# Nanobody variants against a colicin D immunity domain protein

The target is a colicin D immunity protein domain-containing protein from Pseudomonadota.

Target sequence: MVRSELIYCIEQFLDKKDISKKNANNIEFLLENLELKQEFVDNIILMLASYAPGGGEYMYNEDQVANELKKLLKNL

Starting nanobody, numbered sequentially rather than by an antibody scheme: QVQLVESGGGLVQAGGSLRLSCAASGFTSSPYAMAWFRRAPGKEREFVAAIGRLGYYAVYADSVKGRFTISRDHAKNTVSLQMNSLRPEDTAVYYCAAIVEPSYDFDYEEDYDYWGQGTRVTVSA

Predicted complex (target, then binder):
């Protein structure tokens, strides 16, 4: 269930159906609950925490986040 | 009406390769997941591989990891299974299956709503 919900939320982000901060926070939360002990996962979690739609000063944008989420899905 | 049609089955020698394809039609929206299951003679149907809607996330049964690769073309509504290093124990009828709604683990047969008729793969010694 948790893994399936994570994949669903990520795919909503990748399809640009939900690039909201709320969905990014949900993805971050679900990733933390899986307790994957890998550095690249920790880096994605930090990126999600520094995300804003459209980006901004010191913030990643949706394209940057999407690129890393694609890599995450391929390596889960 | 939803239909899943498998193709690509046949006879191959051990160590050989085959590529299975599954064409999906009649869905109102892209399925949440698509998968391959197989049934060997005298055995229960078992999970082989599944892939998420966008084709990035895939999961495999331990017995086929490293030898089989599932792929999905979202635009064409097709899923493929590249089977390499085939063994006689891979002999089975291979079924394509789809889950429409999210919130499933991909390897639970009971969660799959739609099934194809199957394509036979025979691996000779």
């Amino acid at each position: 269930m948790v893994r399936s919900e994570l994949i669903y939320c990520i795919e909503q982000f990748l399809d640009k159906k939900d690039i909201s901060k709320k969905n990014a926070n949900n993805i971050e939360f679900l990733l933390e609950n899986l307790e994957l002990k890998q550095e690249f996962v920790d880096n994605i979690i930090l990126m999600l925490a520094s995300y804003a739609p459209g980006g901004g000063e010191y913030m990643y944008n949706e394209d940057q986040v999407a690129n890393e989420l694609k890599k995450l899905l391929k390596n889960l | 009406q939803v239909q899943l049609v498998e193709s690509g089955g046949g006879l191959v020698q051990a160590g050989g390769s085959l590529r299975l394809s599954c064409a999906a039609s009649g869905f109102t929206s892209s399925p949440y997941a698509m998968a391959w299951f197989r049934r060997a003679p005298g055995k229960e149907r078992e999970f082989v591989a599944a892939i998420g809607r966008l084709g990035y996330y895939a999961v495999y049964a331990d017995s086929v990891k490293g030898r089989f690769t599932i792929s999905r073309d979202h635009a064409k509504n097709t899923v493929s299974l590249q089977m390499n290093s085939l063994r006689p124990e891979d002999t089975a009828v291979y079924y394509c299956a789809a889950i429409v709604e999210p919130s499933y683990d991909f390897d639970y047969e009971e969660d799959y709503d739609y099934w194809g008729q199957g394509t036979r793969v025979t691996v000779s010694a």

All structures and effects on binding here are a prediction model's estimates, presumably reasonable but not measured.

## Leucine in place of Tyr104

Carrying leucine in place of Tyr104, the binder is predicted to bind less well than the starting design. This CDR3 tyrosine hydrogen-bonds through its backbone to target Ser4, while the leucine candidate has no reliable pose. Leucine offers the same backbone, so that contact does not explain the loss.

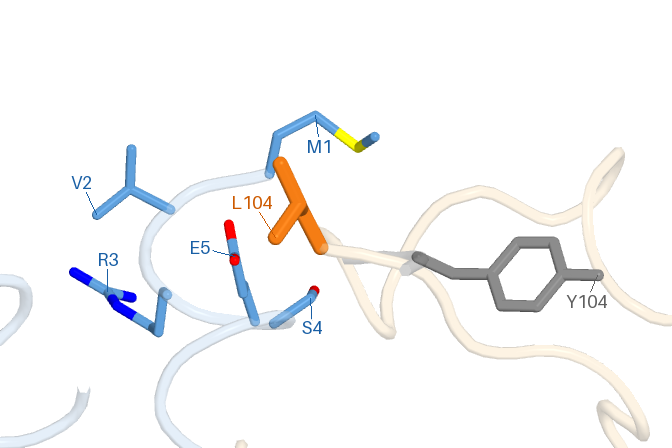
Leucine (orange) in place of Tyr104 (gray), overlaid on the earlier pose, with target Met1 through Glu5 in blue. In every panel, a dashed line is a polar contact in that particular model; only those that persist from model to model count as bonds in the text.

## Glutamate in place of Tyr57

If glutamate replaces Tyr57, binding is expected to weaken. The CDR2 tyrosine rests against target Ile7, Leu73 and Leu76, and with glutamate the binder's placement becomes uncertain. A carboxylate is probably costly to bury among these hydrocarbon side chains.

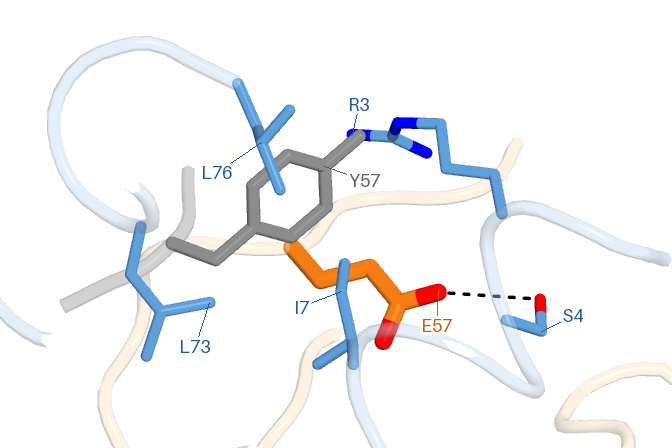
Glutamate in place of Tyr57, near target Ile7, Leu73 and Leu76.

## Glutamine in place of Tyr56

Glutamine in place of Tyr56 may, by prediction, render the binder less potent than the starting design. This CDR2 ring lies against target Leu14, Lys70, Leu73 and Lys74. Glutamine yields no dependable complex, perhaps because it cannot cover the leucines and lysine stems as a broad ring does.

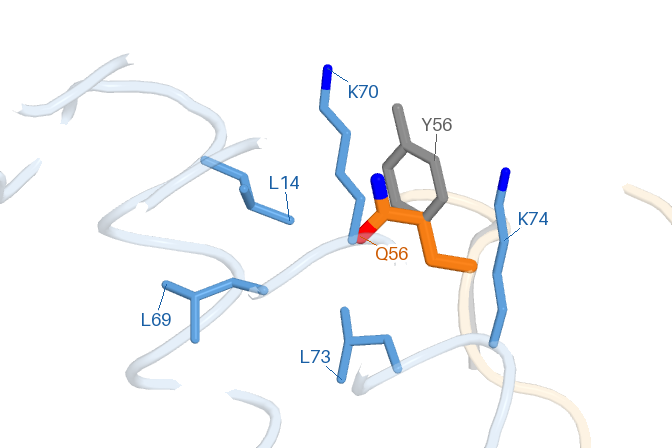
Glutamine in place of Tyr56, overlaid on the earlier pose beside target Leu14, Lys70, Leu73 and Lys74.

## Methionine in place of Leu54

With methionine in place of Leu54, the modelled grip on the target is looser than before. Leu54, in CDR2, fits against target Glu11, Leu14 and Asp15 along a helix. Methionine is also hydrophobic but leaves the pose unresolved, suggesting that shape matters here.

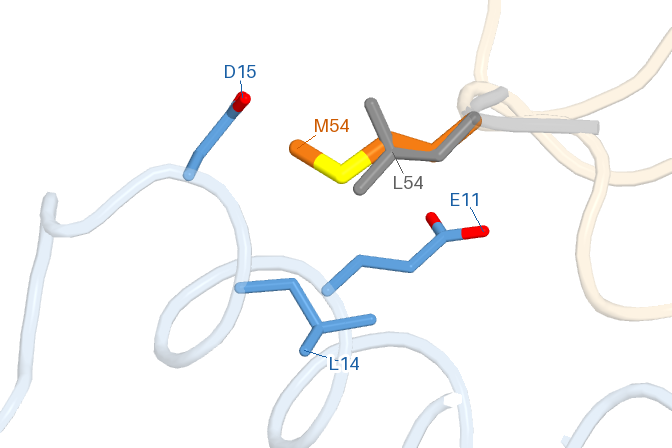
Methionine in place of Leu54, overlaid on the earlier pose beside target Glu11, Leu14 and Asp15.

## Alanine in place of Gly52

The candidate with alanine in place of Gly52 is computed to bind more strongly than the starting design. Glycine only grazes target Glu11. Alanine brushes Ile7 as well, and binder Tyr57 gains contact with target Arg3. The methyl group may fill a small gap or steady CDR2. This becomes the best design so far.

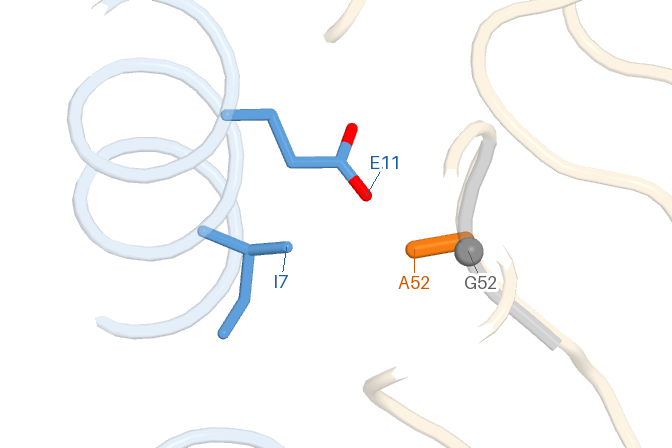
Alanine in place of Gly52, near target Ile7 and Glu11.

## Arginine in place of Phe106

Carrying arginine in place of Phe106, the binder is greatly impaired in predicted binding relative to the best design so far. The CDR3 phenylalanine leans on target Ser4, whereas the arginine candidate cannot be placed reliably. A flexible, charged chain seems a poor substitute for a nonpolar ring here.

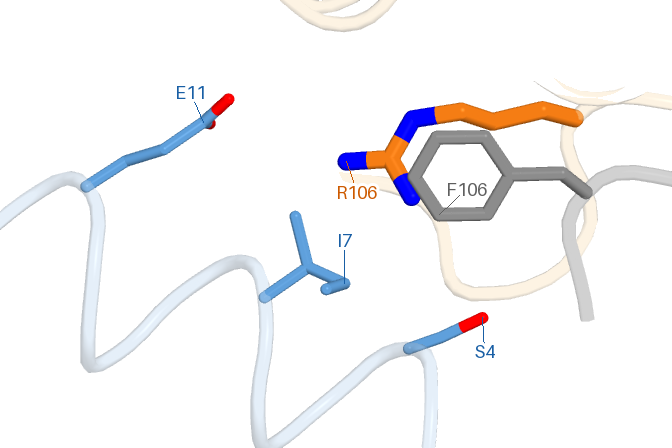
Arginine in place of Phe106, near target Ser4, Ile7 and Glu11.

## Phenylalanine in place of Tyr104, aspartate in place of Tyr108

If phenylalanine replaces Tyr104 and aspartate replaces Tyr108, binding is predicted to improve greatly. Residue 104 keeps its backbone hydrogen bond to target Ser4 and shifts its packing from target Met1 to Ser4. Residue 108 has no lasting target contact in either form.

Elsewhere, binder Arg53 gains a salt bridge to target Glu11. Binder Tyr57 leaves target Arg3 to lie against Val2 and hydrogen-bond to its backbone, while binder Tyr32 loses its bond to the target's Ser4 backbone. This comparison cannot divide the credit, and both mutations are carried forward with Ala52.

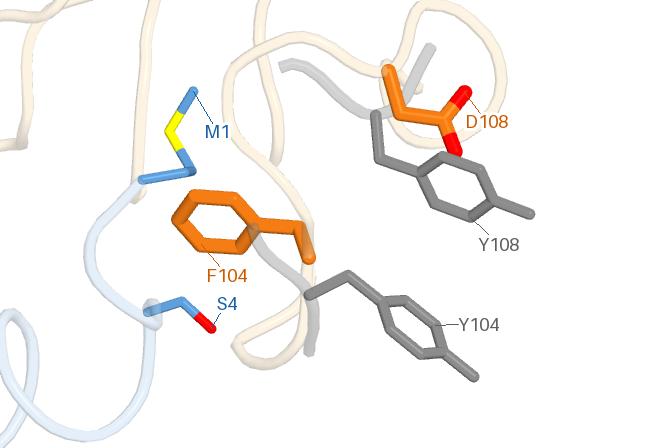
Phenylalanine in place of Tyr104 and aspartate in place of Tyr108, with target Met1 and Ser4.

## Serine in place of Arg53

Serine in place of Arg53 is expected to render the binder less potent than the best design so far. Arginine, in CDR2, forms salt bridges with target Glu11 and Asp15, although it sits near the like-charged Lys17. Serine keeps only the backbone hydrogen bond to Glu11, and binder Tyr57 loses its bond to target Val2. The salt bridges apparently outweigh any repulsion.

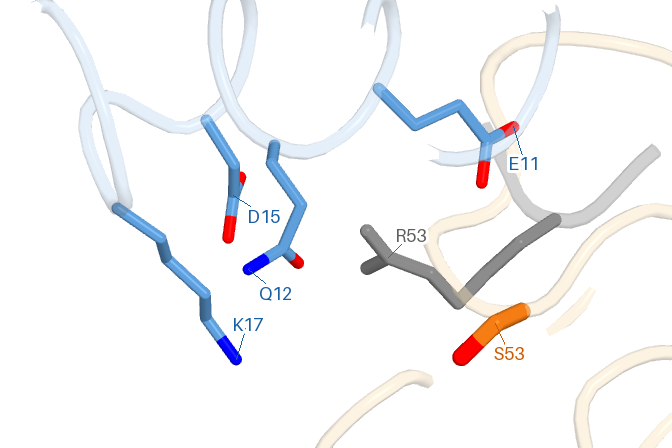
Serine in place of Arg53, near target Glu11, Gln12, Asp15 and Lys17.

## Asparagine in place of Arg53

With asparagine in place of Arg53, the predicted grip is looser than that of the best design so far. The backbone bond to target Glu11 survives, but the salt bridges go. Binder Tyr57 also loses its bond to target Val2, and binder Phe106 its contact with target Met1. Polarity without positive charge again seems insufficient.

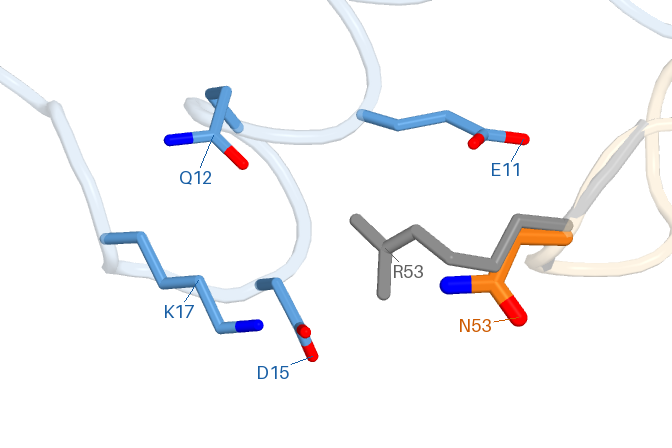
Asparagine in place of Arg53, near target Glu11, Gln12, Asp15 and Lys17.

## Tyrosine in place of Phe104, phenylalanine in place of Tyr112

The candidate with tyrosine in place of Phe104 and phenylalanine in place of Tyr112 is computed to bind far more weakly than the best design so far. Tyr104 retains the contacts with target Ser4 and adds Met1, while neither residue at 112 steadily touches the target. Binder Arg53 loses its salt bridge to target Glu11, and binder Tyr57 moves from target Val2 back to Arg3. This reversal points toward position 104, though a role for 112 is not excluded.

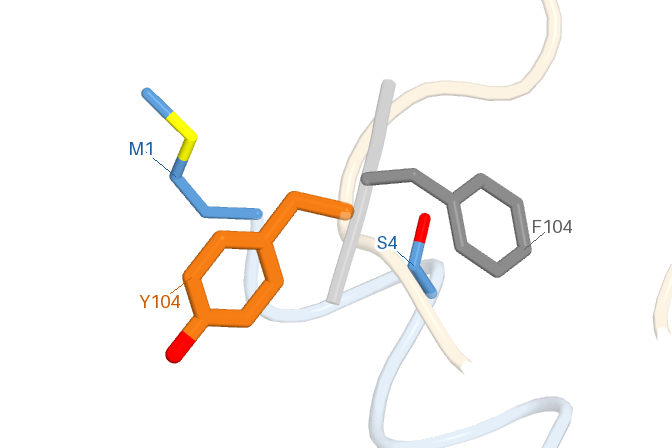
Tyrosine in place of Phe104, near target Met1 and Ser4.

## Tryptophan in place of Phe106

Carrying tryptophan in place of Phe106, the binder improves on the best design so far in predicted binding. Phenylalanine here touches target Met1 and Ile7. Tryptophan keeps both, reaches Ser4 and hydrogen-bonds to the Val2 backbone, while the binder's framework Phe47 gains contact with target Met1. The indole's larger face and NH donor plausibly suit this mix of nonpolar side chains and exposed backbone. Trp106 is carried forward.

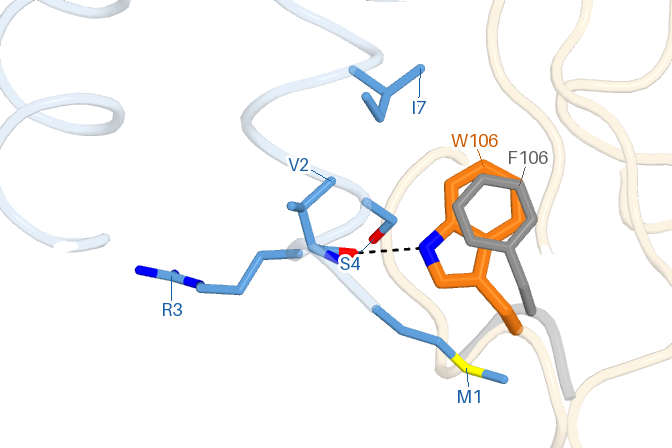
Tryptophan in place of Phe106, near target Met1, Val2, Ser4 and Ile7.

## Aspartate in place of Tyr56

If aspartate replaces Tyr56, binding is expected to weaken sharply. The ring covers target Leu14, Lys70, Leu73 and Lys74, and no trustworthy pose emerges with aspartate. Although lysines might attract an acid, this patch appears to favor broad packing, consistent with the glutamine result.

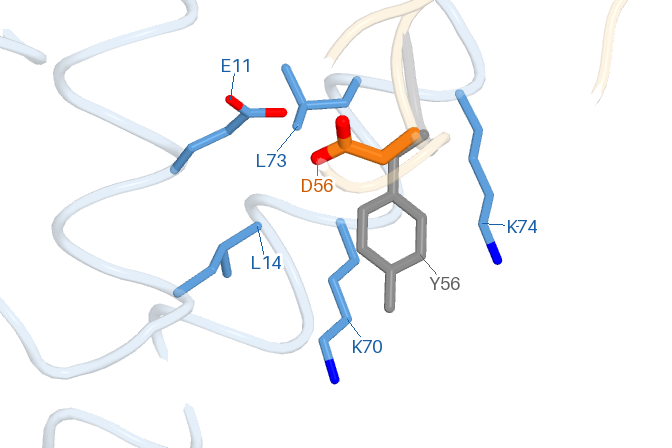
Aspartate in place of Tyr56, overlaid on the earlier pose beside target Leu14, Lys70, Leu73 and Lys74.

## Tyrosine in place of Phe104

Tyrosine in place of Phe104 is predicted to render the binder far less potent than the best design so far. Where phenylalanine has packing and a backbone bond with target Ser4, tyrosine merely skims Arg3 and Ser4. Binder Ser103 picks up a backbone bond to Ser4, but binder Phe47 and Trp106 lose target Met1, and binder Tyr57 loses its bond to target Val2. This candidate isolates the added hydroxyl, which seems to unsettle the fit around the target's N-terminus.

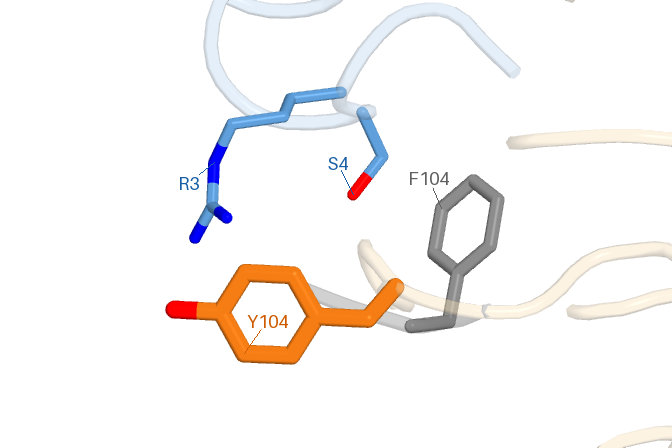
Tyrosine in place of Phe104, near target Arg3 and Ser4.

## Glycine in place of Tyr57, asparagine in place of Asp107

With glycine in place of Tyr57 and asparagine in place of Asp107, the modelled grip is much looser than before. Tyr57 bonds to the target's Val2 backbone and nestles among Val2, Ile7, Leu73 and Leu76, while Asp107 touches target Met1. The candidate has no well-defined pose. Losing the ring is a likely cause, but the two effects are not separated.

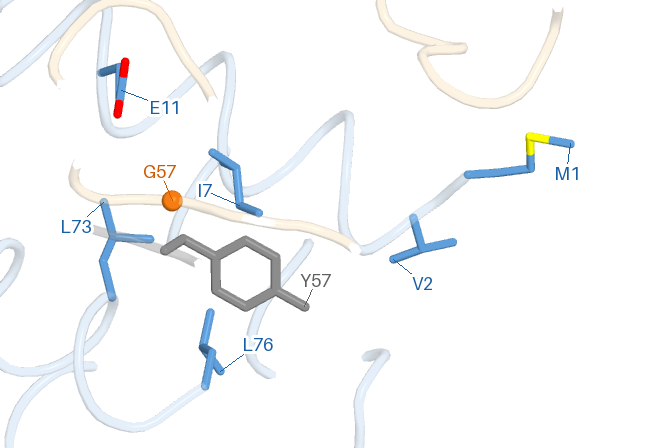
Glycine in place of Tyr57, near target Val2, Ile7, Leu73 and Leu76.

## Asparagine in place of Leu54

The candidate with asparagine in place of Leu54 is computed to bind far more weakly than the best design so far. Leucine bonds through its backbone to target Glu11 and sits against Glu11, Leu14 and Asp15. Asparagine is similar in size but leaves the binding mode uncertain, probably because its polar amide cannot replace that hydrophobic packing.

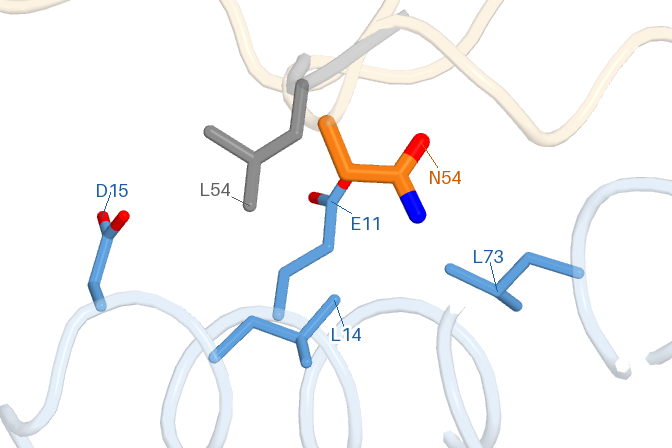
Asparagine in place of Leu54, overlaid on the earlier pose beside target Glu11, Leu14 and Asp15.

## Methionine in place of Tyr57

Carrying methionine in place of Tyr57, the binder falls far below the best design so far in predicted binding. No reliable complex replaces the tyrosine's contacts with target Val2, Ile7, Leu73 and Leu76. Hydrophobicity alone seems inadequate, as methionine has neither a flat ring nor a hydroxyl to offer the Val2 backbone.

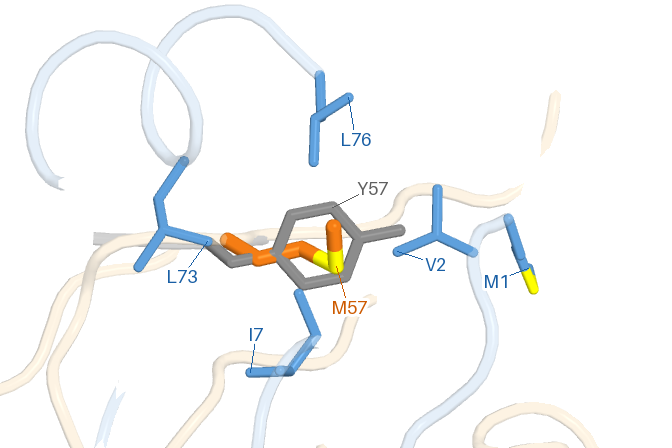
Methionine in place of Tyr57, overlaid on the earlier pose beside target Val2, Ile7, Leu73 and Leu76.

## Isoleucine in place of Leu54, phenylalanine in place of Tyr56

If isoleucine replaces Leu54 and phenylalanine replaces Tyr56, binding is predicted to weaken greatly. The original residues both touch target Leu14, with Leu54 also meeting Glu11 and Asp15, and Tyr56 meeting Lys70, Leu73 and Lys74. The new pose is too uncertain to show whether the moved branch, the missing hydroxyl or both are responsible.

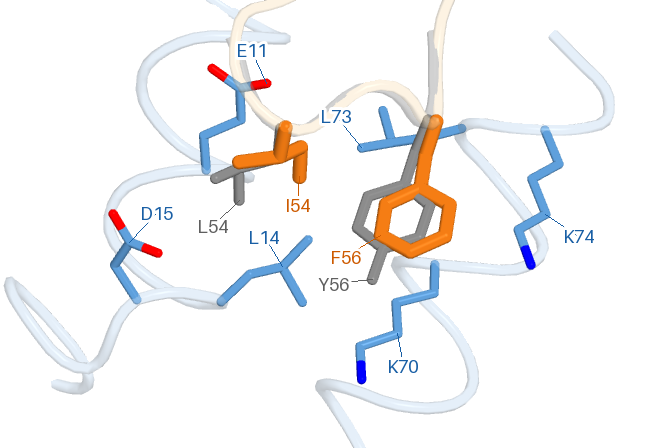
Isoleucine in place of Leu54 and phenylalanine in place of Tyr56, overlaid on the earlier pose beside target Glu11, Leu14, Lys70 and Lys74.

## Isoleucine in place of Leu54, alanine in place of Pro102

Isoleucine in place of Leu54 with alanine in place of Pro102 is expected to render the binder much less potent than the best design so far. Isoleucine preserves leucine's contacts. In CDR3, alanine still touches target Tyr8 but lacks proline's backbone bond to target Ser4. Proline's rigidity may matter, but these modest changes do not explain so large a drop or assign it to either mutation.

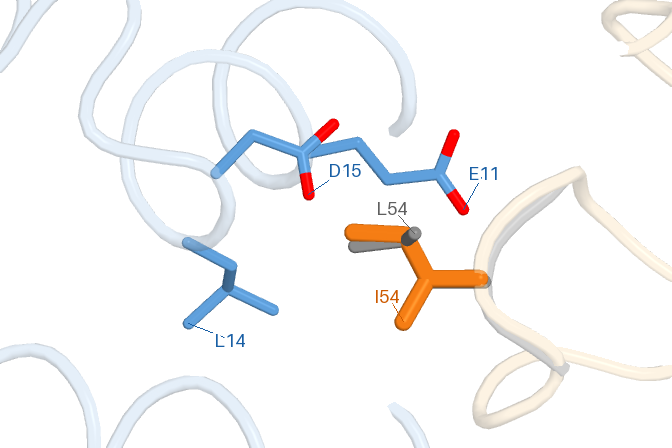
Isoleucine in place of Leu54, near target Glu11, Leu14 and Asp15.

## Serine in place of Ala52, leucine in place of Phe104

With serine in place of Ala52 and leucine in place of Phe104, the predicted grip is far looser than that of the best design so far. Serine hydrogen-bonds to target Glu11, which alanine only brushes. Leucine keeps the backbone bond to target Ser4 but not the ring's packing there.

Binder Arg53 gains hydrogen bonds to target Gln12 and the Glu11 backbone, and binder Tyr56 gains a backbone bond to Glu11. However, Arg53 loses its Glu11 salt bridge, binder Phe47 leaves target Met1, and binder Leu54 leaves target Leu14. The added bonds apparently do not compensate, and neither mutation can be blamed alone.

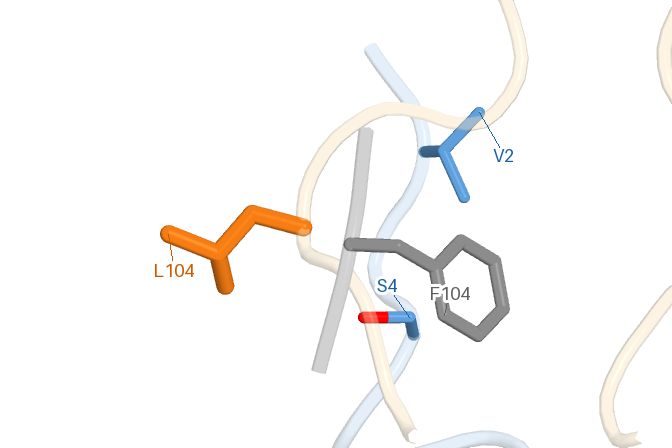
Leucine in place of Phe104, with the earlier binder overlaid on the new pose beside target Val2 and Ser4.

## The best design and what the target favors

The best design overall has alanine in place of Gly52, phenylalanine in place of Tyr104, tryptophan in place of Phe106 and aspartate in place of Tyr108. It is predicted to bind far better than the starting design, with a confidently modelled interface.

Final sequence: QVQLVESGGGLVQAGGSLRLSCAASGFTSSPYAMAWFRRAPGKEREFVAAIARLGYYAVYADSVKGRFTISRDHAKNTVSLQMNSLRPEDTAVYYCAAIVEPSFDWDDEEDYDYWGQGTRVTVSA

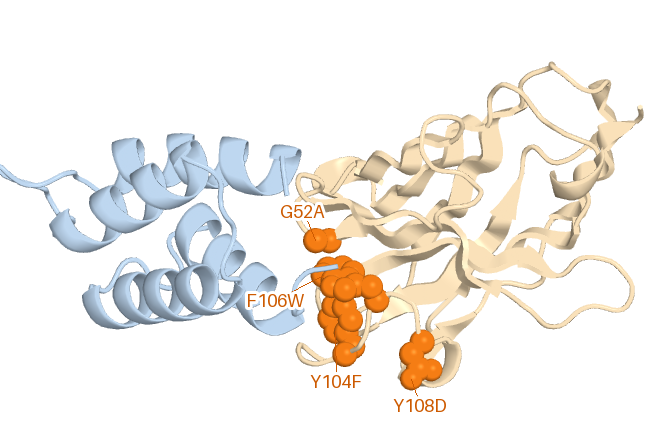
The whole final complex, with the target pale blue, the binder pale orange and the side chains that differ from the start as orange spheres.

In CDR2, the predictions favor alanine over glycine at 52 and a positively charged arginine at 53 to pair with target Glu11 and Asp15. They favor leucine at 54 against target Leu14, and tyrosine at 56 across target Leu14, Lys70, Leu73 and Lys74. Tyrosine at 57 covers target Ile7, Leu73 and Leu76 while bonding to the Val2 backbone.

In CDR3, they favor phenylalanine at 104 beside target Ser4 and tryptophan at 106 against the target's N-terminal residues. Binder Tyr32 and Pro102 meet target Tyr8, and binder Phe47, Val59 and Asp107 gather around target Met1. Binder Asp108 is retained, but its own contribution is unknown.

The predictions argue against removing the rings at binder positions 56, 57, 104 or 106, neutralizing 53, replacing the leucine at 54 or adding a hydroxyl at 104. They also disfavor extra hydrogen bonds gained at the expense of packing and a salt bridge.